User: The target is an HTH HARE-type domain-containing protein from Acidimicrobiales.

Target sequence: MEPMPIRGLLLRRAVLGVLLRERGSMTVAEVVSELHARGVTTSAATHKPPNAVVADLLGYQVRIGRVVRIRRGVYSAMPAAFSRTTKWRCLHWQDGLPTSHEF

Starting nanobody, numbered sequentially along the chain: QVQLQESGGGLVQAGGSLRLSCAASGRTEGLPAMGWFRQAPGKEREFVAAVYLEDNSTYNADSVKGRFTISRDNAKNTVSLQMNSLKPEDTAVYYCAAIYWSDSPRKINVYWGQGTQVTVSS

Folding the sequences together gives this model.
């Protein structure tokens, strides 16, 4: 089964949820691998490979304080920067995926 | 243990400005980042701004972007938060944070100051 492409708010929540669940730091490649293991990938609409899309997303999350760049290519969520509601939504990101019968 | 000394809070009218300062002392060896968080009554603590001490890059929450500026003072391990165009919704206790991370084990630790009250009146 090919992974489902996701983008926008759902992709953001998926990436943040993966980091929050890890309770540690991850490389960009590790984040992408976890998304693929969950049956999702980044949208091809940007014409960028998944690693590049996730790296760009994480860079922005660093800029707004939700993610810390520990070193080049290695990131961790900053849980103190999430409201309780936002953290819950990120941890439960898969609830936002369409079911297979909708395709 | 790292110690954080905050200063600069107070009462100010809407549209006014304040400058907060925070000095880190004690075990500050290799401190990678400092920042500010705030907590309004009845709300969760939220991120305001941070500076990475290695390269002086800075980051602000969207809610304060363009109005608040974090900067590193000439004194080692001292940061300031310039708060302009203050609004009543900026009323909160502002906490300085020393943010540490490690690779073994991979984790992030945040050490908090005691907080300084900022009150913005209408």
């Amino acid at each position: 089964m090919e992974p489902m492409p996701i983008r926008g708010l759902l992709l953001r929540r998926a990436v943040l949820g993966v980091l929050l669940r890890e309770r540690g730091s991850m490389t960009v490649a590790e984040v992408v691998s976890e998304l693929h293991a969950r049956g999702v990938t980044t949208s091809a609409a940007t014409h960028k490979p998944p690693n590049a899309v996730v790296a760009d997303l994480l860079g922005y999350q660093v800029r707004i304080g939700r993610v810390v760049r520990i070193r080049r290519g290695v990131y961790s969520a900053m849980p103190a920067a999430f409201s309780r509601t936002t953290k819950w939504r990120c941890l439960h990101w898969q609830d936002g995926l369409p079911t297979s019968h909708e395709f | 243990q790292v110690q954080l000394q905050e200063s600069g809070g107070g009462l100010v009218q809407a549209g006014g400005s304040l400058r907060l300062s925070c000095a880190a002392s004690g075990r500050t060896e290799g401190l990678p980042a400092m920042g500010w968080f705030r907590q309004a009554p009845g709300k969760e603590r939220e991120f305001v701004a941070a500076v990475y001490l290695e390269d002086n890059s800075t980051y602000n929450a969207d809610s304060v972007k363009g109005r608040f500026t974090i900067s590193r003072d000439n004194a080692k391990n001292t940061v300031s938060l310039q708060m302009n165009s203050l609004k009543p919704e900026d009323t909160a206790v502002y906490y300085c944070a020393a943010i540490y991370w490690s690779d073994s084990p991979r984790k992030i630790n945040v050490y908090w100051g005691q907080g300084t009250q900022v009150t913005v009146s209408s």

Advisor: Every structure and binding outcome here comes from a model's predictions, not from measurement.

User: What do R106->H and I108->Y do to the nanobody's CDR3?

Advisor: They are predicted to be deleterious, so the starting design remains the incumbent, the best so far. Its R106 lies against target G24 and S25, hydrogen bonding to the S25 backbone, while I108 rests on target V68 and S76. The mutant has no reliable pose. Histidine may lack the reach, or tyrosine may be too bulky.

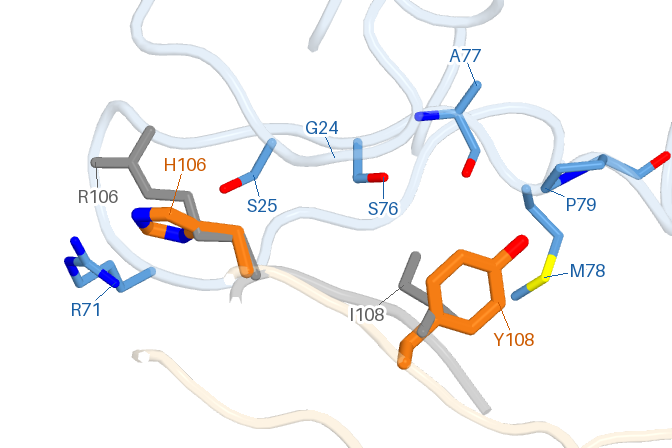
R106->H and I108->Y overlaid on the incumbent's pose near target G24, S25 and S76, with old side chains gray, new ones orange and target residues blue. Only one of the repeated predictions is pictured each time, with dashes for its possible hydrogen bonds; only those that persist from model to model count as bonds in the text.

User: What about Y52->W with W101->L?

Advisor: This mutant is less likely to bind, by the model, which cannot place it with confidence. In CDR2, Y52 touches target V68 and hydrogen bonds to the target's R69 backbone, presumably through a hydroxyl that tryptophan lacks. In CDR3, W101 covers target V68 and I70, and leucine offers less surface for that job.

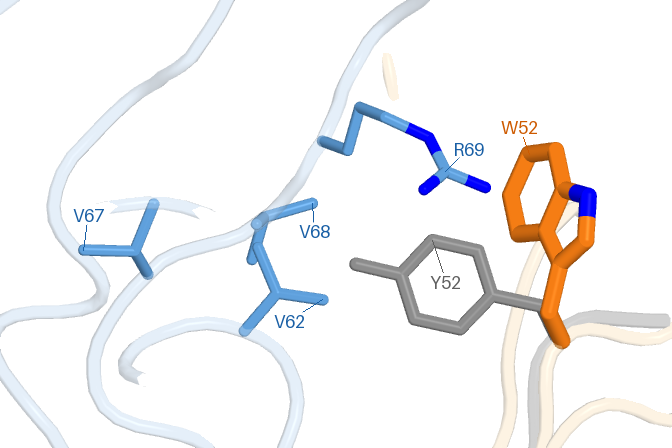
Y52->W overlaid on the incumbent's pose beside target V68 and R69.

User: And D55->Q with I99->L?

Advisor: The prediction is deleterious, with no dependable pose. D55 in CDR2 has no consistent contact at this stage, while I99 in CDR3 meets target M78. Leucine is similarly hydrophobic but branches farther from the backbone, so shape may matter, although the lost charge at 55 could also be responsible.

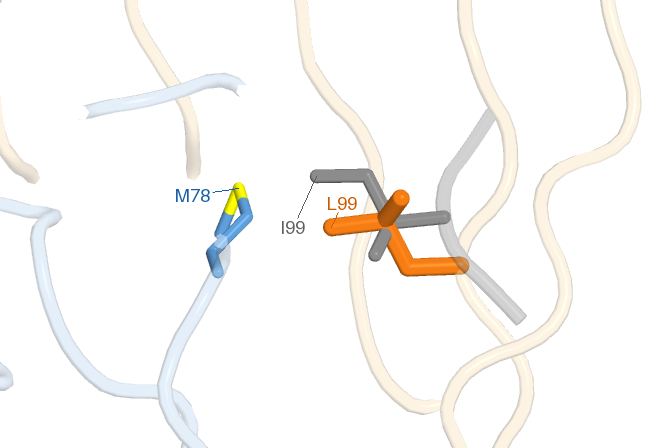
I99->L next to target M78.

User: How does Y52->P with I108->L fare?

Advisor: By the model, it is less likely to bind than the incumbent. Proline cannot reproduce Y52's ring contact with target V68 or its side-chain hydrogen bonding, and it constrains the loop. Leucine may also fit target V68 and S76 differently from I108. With the pose uncertain, both explanations are inferences.

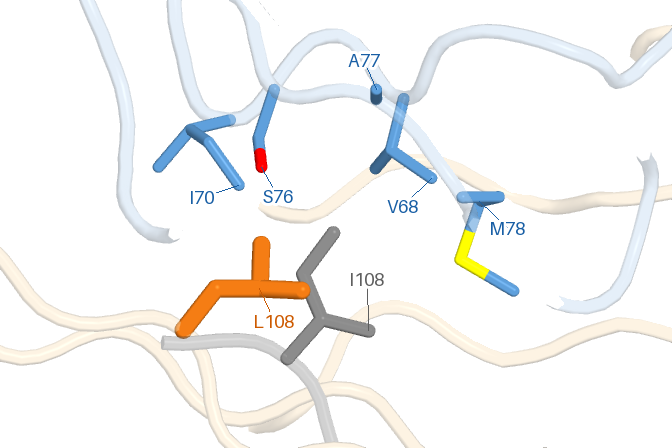
I108->L near target V68, I70 and S76.

User: Suppose we combine Y52->S, Y59->F and D103->E.

Advisor: Together they are predicted to be deleterious, and no clear pose emerges. Serine keeps a hydroxyl at 52 but probably cannot reach the target's R69 backbone. Y59 in CDR2 leans on target V62 and R63, and phenylalanine keeps its ring without the hydroxyl. D103 in CDR3 forms a salt bridge with target R71, which glutamate could in principle retain.

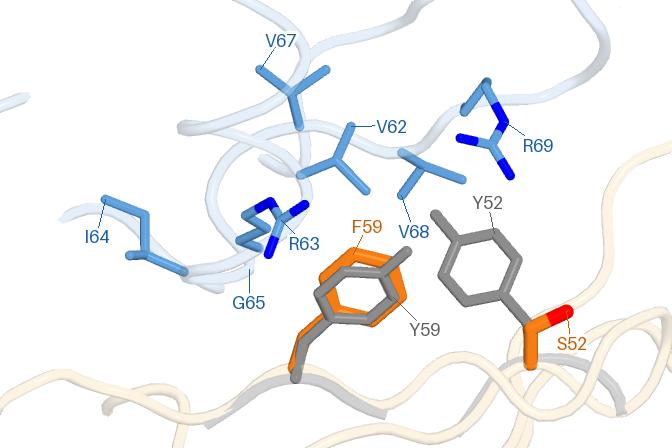
Y52->S and Y59->F overlaid on the incumbent's pose near target V62, R63, V68 and R69.

User: What if Y59->F is paired with Y52->R?

Advisor: That mutant is also less likely to bind, by the model, and its placement is unresolved. Arginine replaces the ring against target V68 with a positive charge near target R69, a plausible mismatch. Because position 52 changes again, the effect of removing Y59's hydroxyl remains unknown.

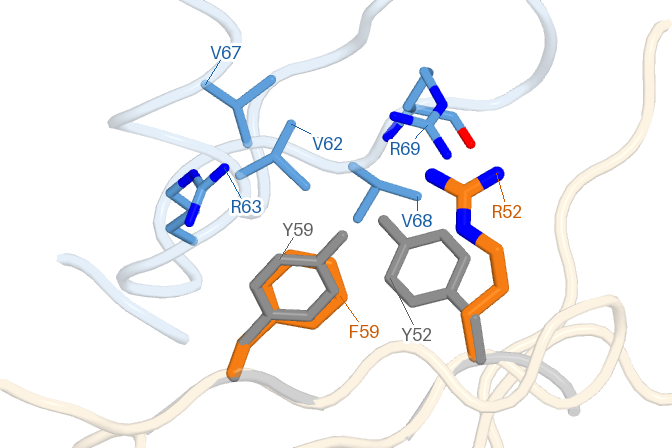
Y52->R and Y59->F overlaid on the incumbent's pose near target V62, R63 and R69.

User: What happens with I99->L, W101->F and R106->I?

Advisor: The model predicts a deleterious effect and finds no convincing pose. The first two mutations reshape hydrophobic side chains that meet target M78, V68 and I70. The third removes a long, polar side chain that hydrogen bonds to the target's S25 backbone. Simply keeping or adding hydrophobic character does not appear to be enough.

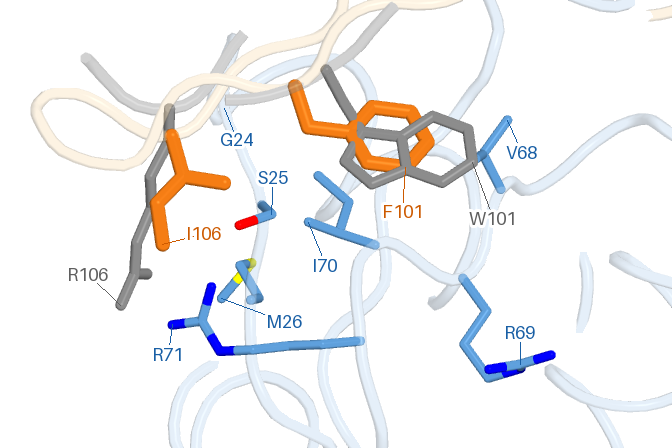
W101->F and R106->I near target G24, S25, V68 and I70.

User: How about W101->Y with D103->E?

Advisor: This mutant is far more likely to bind, by the model, and becomes the incumbent. Y101 keeps the contact with target I70, gives up V68 and adds a hydrogen bond to target S25. E103 preserves the salt bridge with target R71.

Other binder residues adjust: I99 picks up target V68, I108 trades V68 for I70, Y52 now rests against target R69, and R106 stops packing against target S25. A smaller ring with a polar tip may let CDR3 settle better, but the longer acid could contribute too.

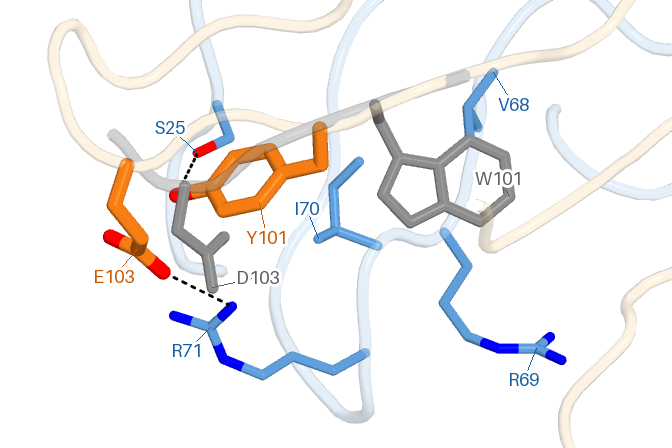
W101->Y and D103->E with target S25, I70 and R71.

User: From there, what do Y52->R, I99->N and V110->Y do?

Advisor: They are predicted to be strongly deleterious, leaving no trustworthy pose. The incumbent's Y52 spans target V62, V68 and R69, its I99 touches target V68 and M78, and its V110 in CDR3 also meets M78. The mutations bring charge, polarity and bulk to this largely hydrophobic surface, and any of those could disrupt it.

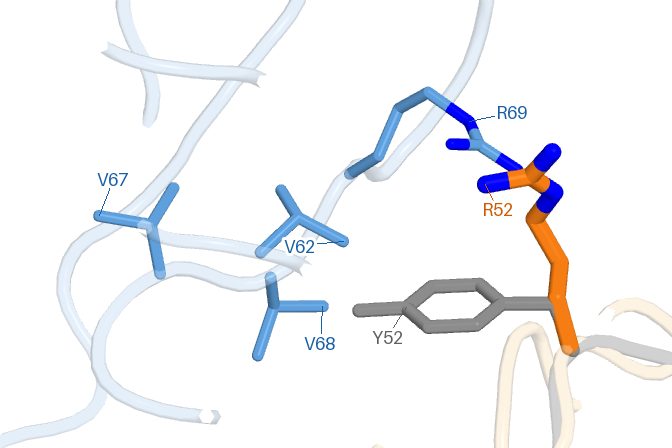
Y52->R overlaid on the incumbent's pose beside target V62, V68 and R69.

User: And Y52->E, D55->Q and I108->Q?

Advisor: By the model, binding becomes much less likely, and the pose is uncertain. In this incumbent, D55 forms a salt bridge with target R69, which neutral glutamine cannot make. An acid at 52 might seem to suit that arginine, but it sacrifices the ring against target V62 and V68. Glutamine at 108 also puts a polar group where isoleucine meets target I70 and S76.

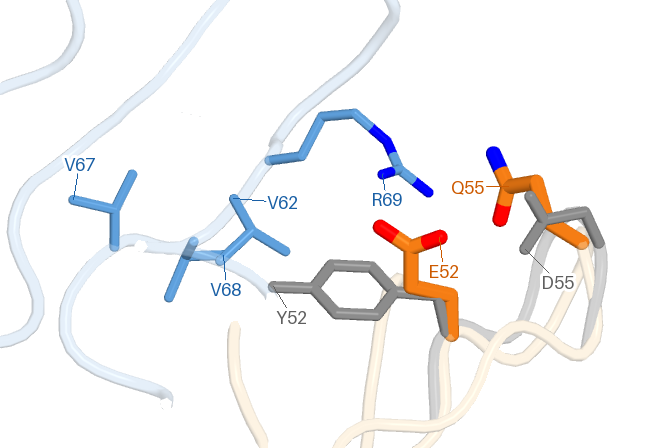
Y52->E and D55->Q overlaid on the incumbent's pose near target V68 and R69.

User: What about K107->D with I108->M?

Advisor: The pair is predicted to be highly deleterious, with no settled pose. K107 in CDR3 only grazes target R23 and G24, so its direct contacts explain little, though reversing its charge could disturb the loop. Flexible methionine may fit target I70 and S76 less well than branched isoleucine does.

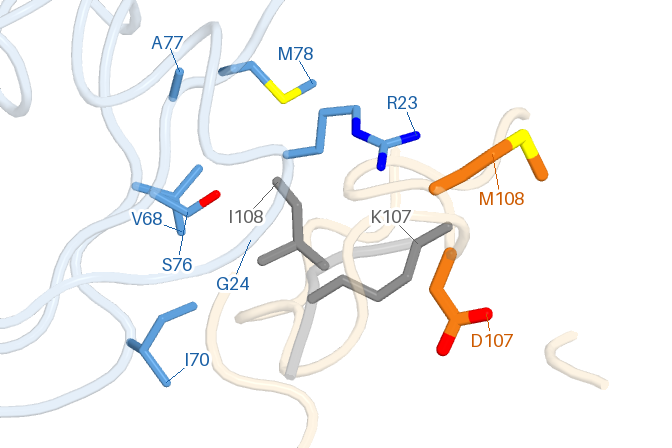
K107->D and I108->M near target R23, G24, I70 and S76.

User: What is the outcome for I99->V with K107->R?

Advisor: The prediction is strongly beneficial, and both mutations carry forward into a new incumbent. V99 keeps target V68 but lets go of M78, while R107 only brushes target G24. These contacts do not explain the gain. Valine retains isoleucine's branching next to the backbone, unlike the leucine and asparagine tried earlier, which may suit the loop. Neither mutation is tested alone.

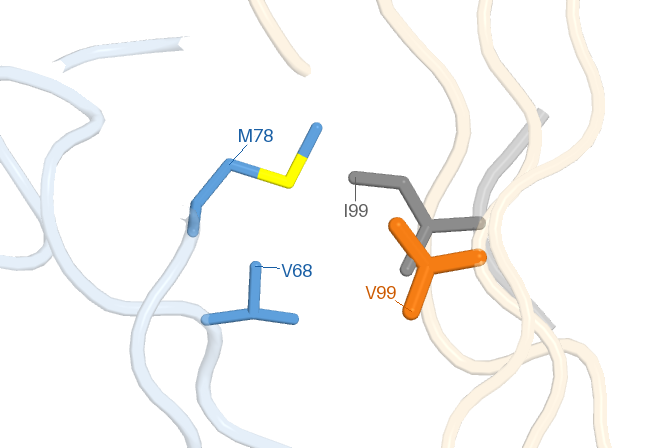
I99->V beside target V68 and M78.

User: How do E29->D, P32->V and V110->D compare with that?

Advisor: They are predicted to be neutral, so the incumbent stays. In CDR1, neither acid at 29 has a lasting contact, and valine at 32 meets target I70 as proline does. D110 still touches target M78 despite its charge.

Elsewhere, V99 regains target M78 and Y101 gains packing and a hydrogen bond with target S25. In the framework, F37 loses target A80 and E44 loses its hydrogen bond to the target's R84 backbone. These shifts may roughly cancel.

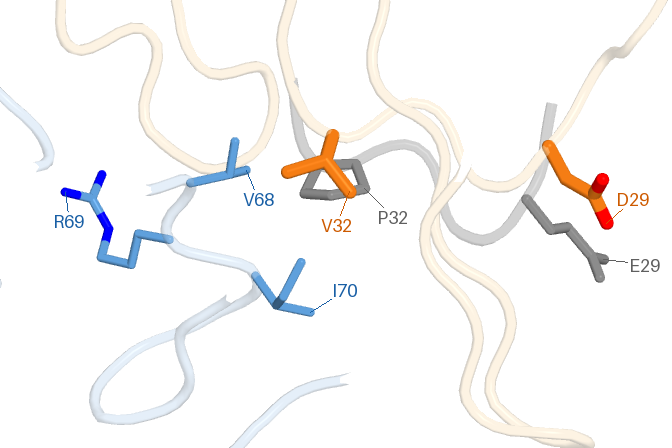
E29->D and P32->V, with target V68, R69 and I70.

User: What do A33->L, Y59->R and R106->K give?

Advisor: They give a mutant that is much less likely to bind, by the model, and cannot be placed reliably. A33 in CDR1 just reaches target V68, so leucine may crowd it. Arginine at 59 puts a positive charge where tyrosine lies against target V62 and R63. The incumbent's R106 now forms a salt bridge with target E30, and lysine keeps the charge but has less reach.

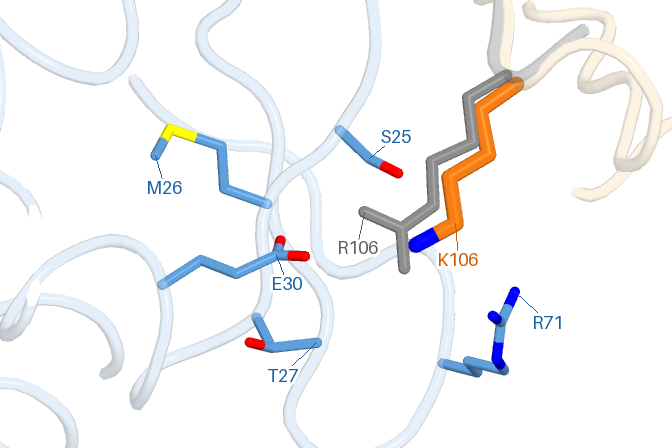
R106->K near target S25, T27 and E30.

User: And Y59->D with R106->N?

Advisor: A large deleterious effect is predicted, without a well-defined pose. Aspartate complements target R63 in charge but lacks Y59's broad surface against V62 and R63. Asparagine is short and neutral, so it cannot preserve R106's salt bridge with target E30. Either loss could account for the result.

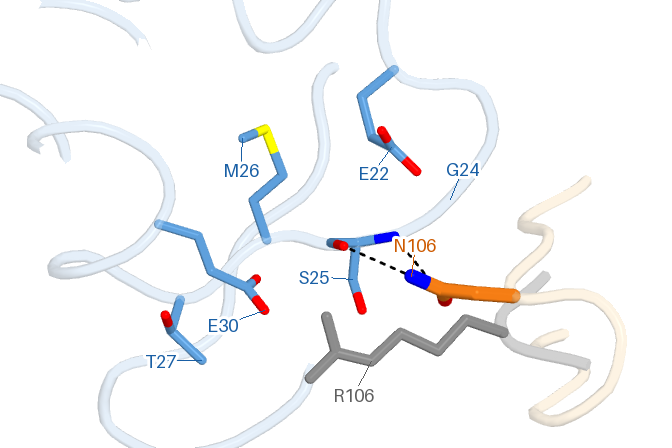
R106->N near target S25, T27 and E30.

User: What about the nanobody's G30->N, L31->I and Y100->R?

Advisor: This mutant is more likely to bind, by the model, and takes over as the incumbent with all three mutations. None of these positions, two in CDR1 and one in CDR3, has a steady target contact before or after. Binder S57 even loses a hydrogen bond to target R69. The contacts do not account for the improvement, which might come from the shape or flexibility of the loops.

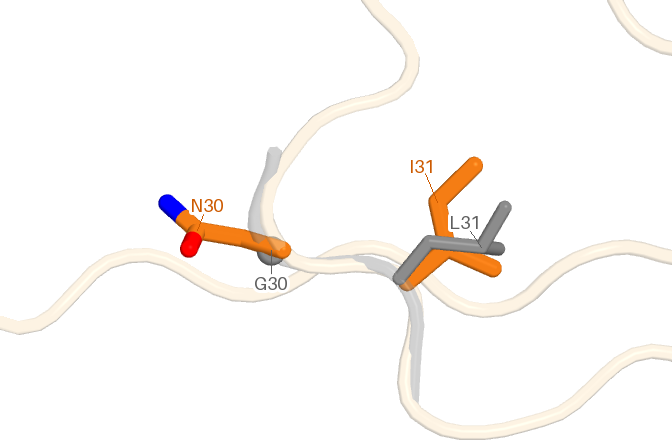
G30->N and L31->I, with no target residue close enough to show.

User: How does Y59->E with Y101->V do?

Advisor: It is predicted to be severely deleterious, and the model settles on no pose. Glutamate reaches farther than aspartate but still offers no ring for target V62 and R63. Valine at 101 is hydrophobic, yet may be too short to replace tyrosine against target I70.

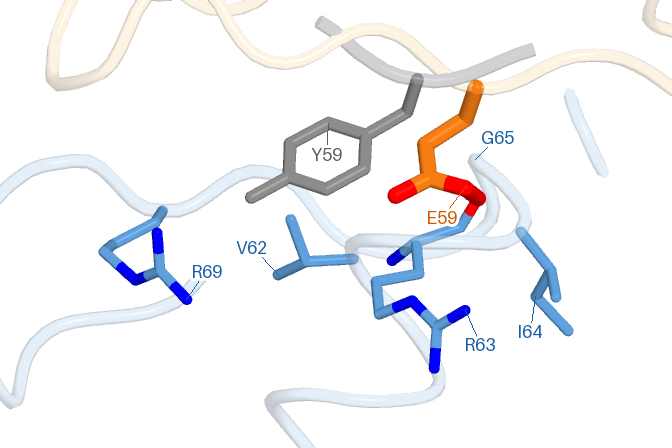
Y59->E beside target V62 and R63.

User: What about Y52->V with Y101->W?

Advisor: By the model, this mutant is far less likely to bind. V52 only skims target R69 and I70, losing tyrosine's packing on V62, V68 and R69 and its backbone hydrogen bond. W101 leaves target I70 and hardly reaches R71.

In the framework, F37 loses target A80, and E44 loses target S83 and its bond to the R84 backbone. Binder R45 and S57 gain hydrogen bonds to the target's A80 backbone and R69, respectively, and binder E54 meets target R71. These gains apparently cannot replace the two tyrosines' contacts.

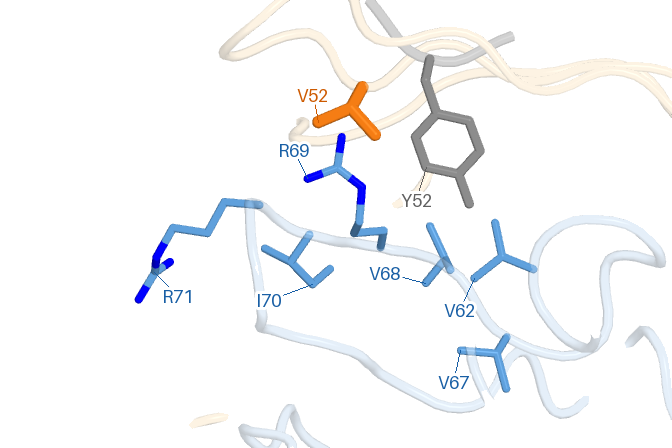
Y52->V near target V62, V68, R69 and I70.

User: And Y59->D with R107->N?

Advisor: The model predicts a strongly deleterious result and no reliable pose. Aspartate again removes the ring from target V62 and R63, while R107 has only a glancing contact with target G24 to lose. That points toward position 59, although the charge at 107 may matter in ways its contacts do not show.

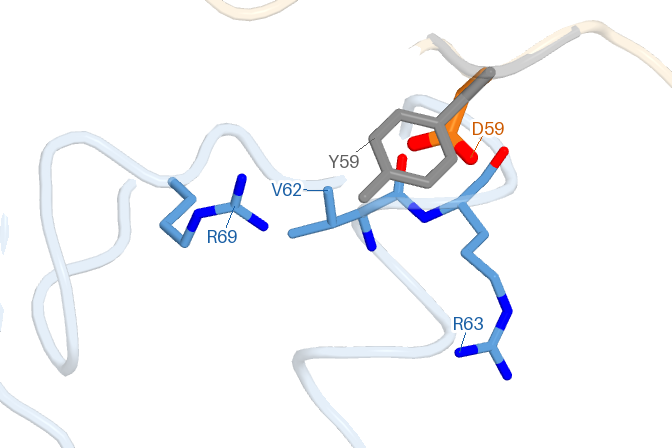
Y59->D overlaid on the incumbent's pose near target V62, R63 and R69.

User: Which design is best overall?

Advisor: It is the incumbent carrying G30->N, L31->I, I99->V, Y100->R, W101->Y, D103->E and K107->R. By the model, it is far more likely to bind than the starting nanobody, and its interface is predicted with confidence.

Its sequence is: QVQLQESGGGLVQAGGSLRLSCAASGRTENIPAMGWFRQAPGKEREFVAAVYLEDNSTYNADSVKGRFTISRDNAKNTVSLQMNSLKPEDTAVYYCAAVRYSESPRRINVYWGQGTQVTVSS

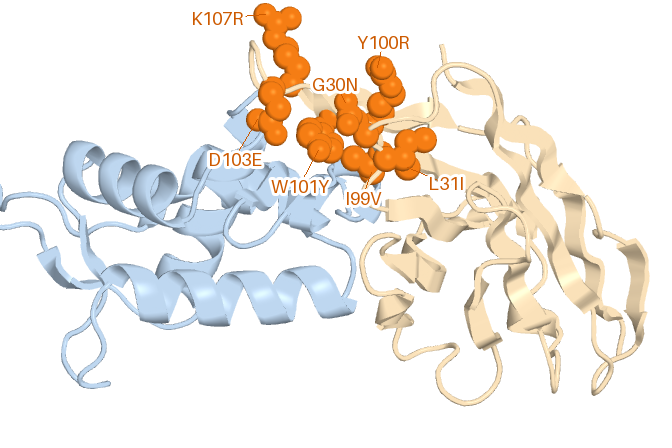
The whole final complex, with the target pale blue, the binder pale orange and side chains that differ from the start as orange spheres.

User: What does this target want from a binder?

Advisor: The predictions favor close hydrophobic packing on the target's strand residues V68 and I70, with complementary charges nearby. That means tyrosine at binder 52 for target V62, V68 and the R69 backbone, tyrosine at 59 for target V62 and R63, and tyrosine at 101 for target I70. Compact, branched side chains suit 99 and 108, with V99 on target V68 and I108 on target I70 and S76.

The favored charges are binder D55 facing target R69, E103 facing target R71, and R106 facing target E30. The framework, never mutated here, also contributes: F37 and W112 cover target M78 and A80, F47 meets target I64 and G65, and E44 bonds to the target's R84 backbone.

The predictions argue against replacing Y52 or Y59, even with acids aimed at nearby arginines, and against substituting R106 or I108, since every mutant that does so is less likely to bind. Positions 29, 32 and 110 look more tolerant, at least of the residues in the neutral mutant. Because every mutant combines mutations, these preferences at individual positions remain inferences.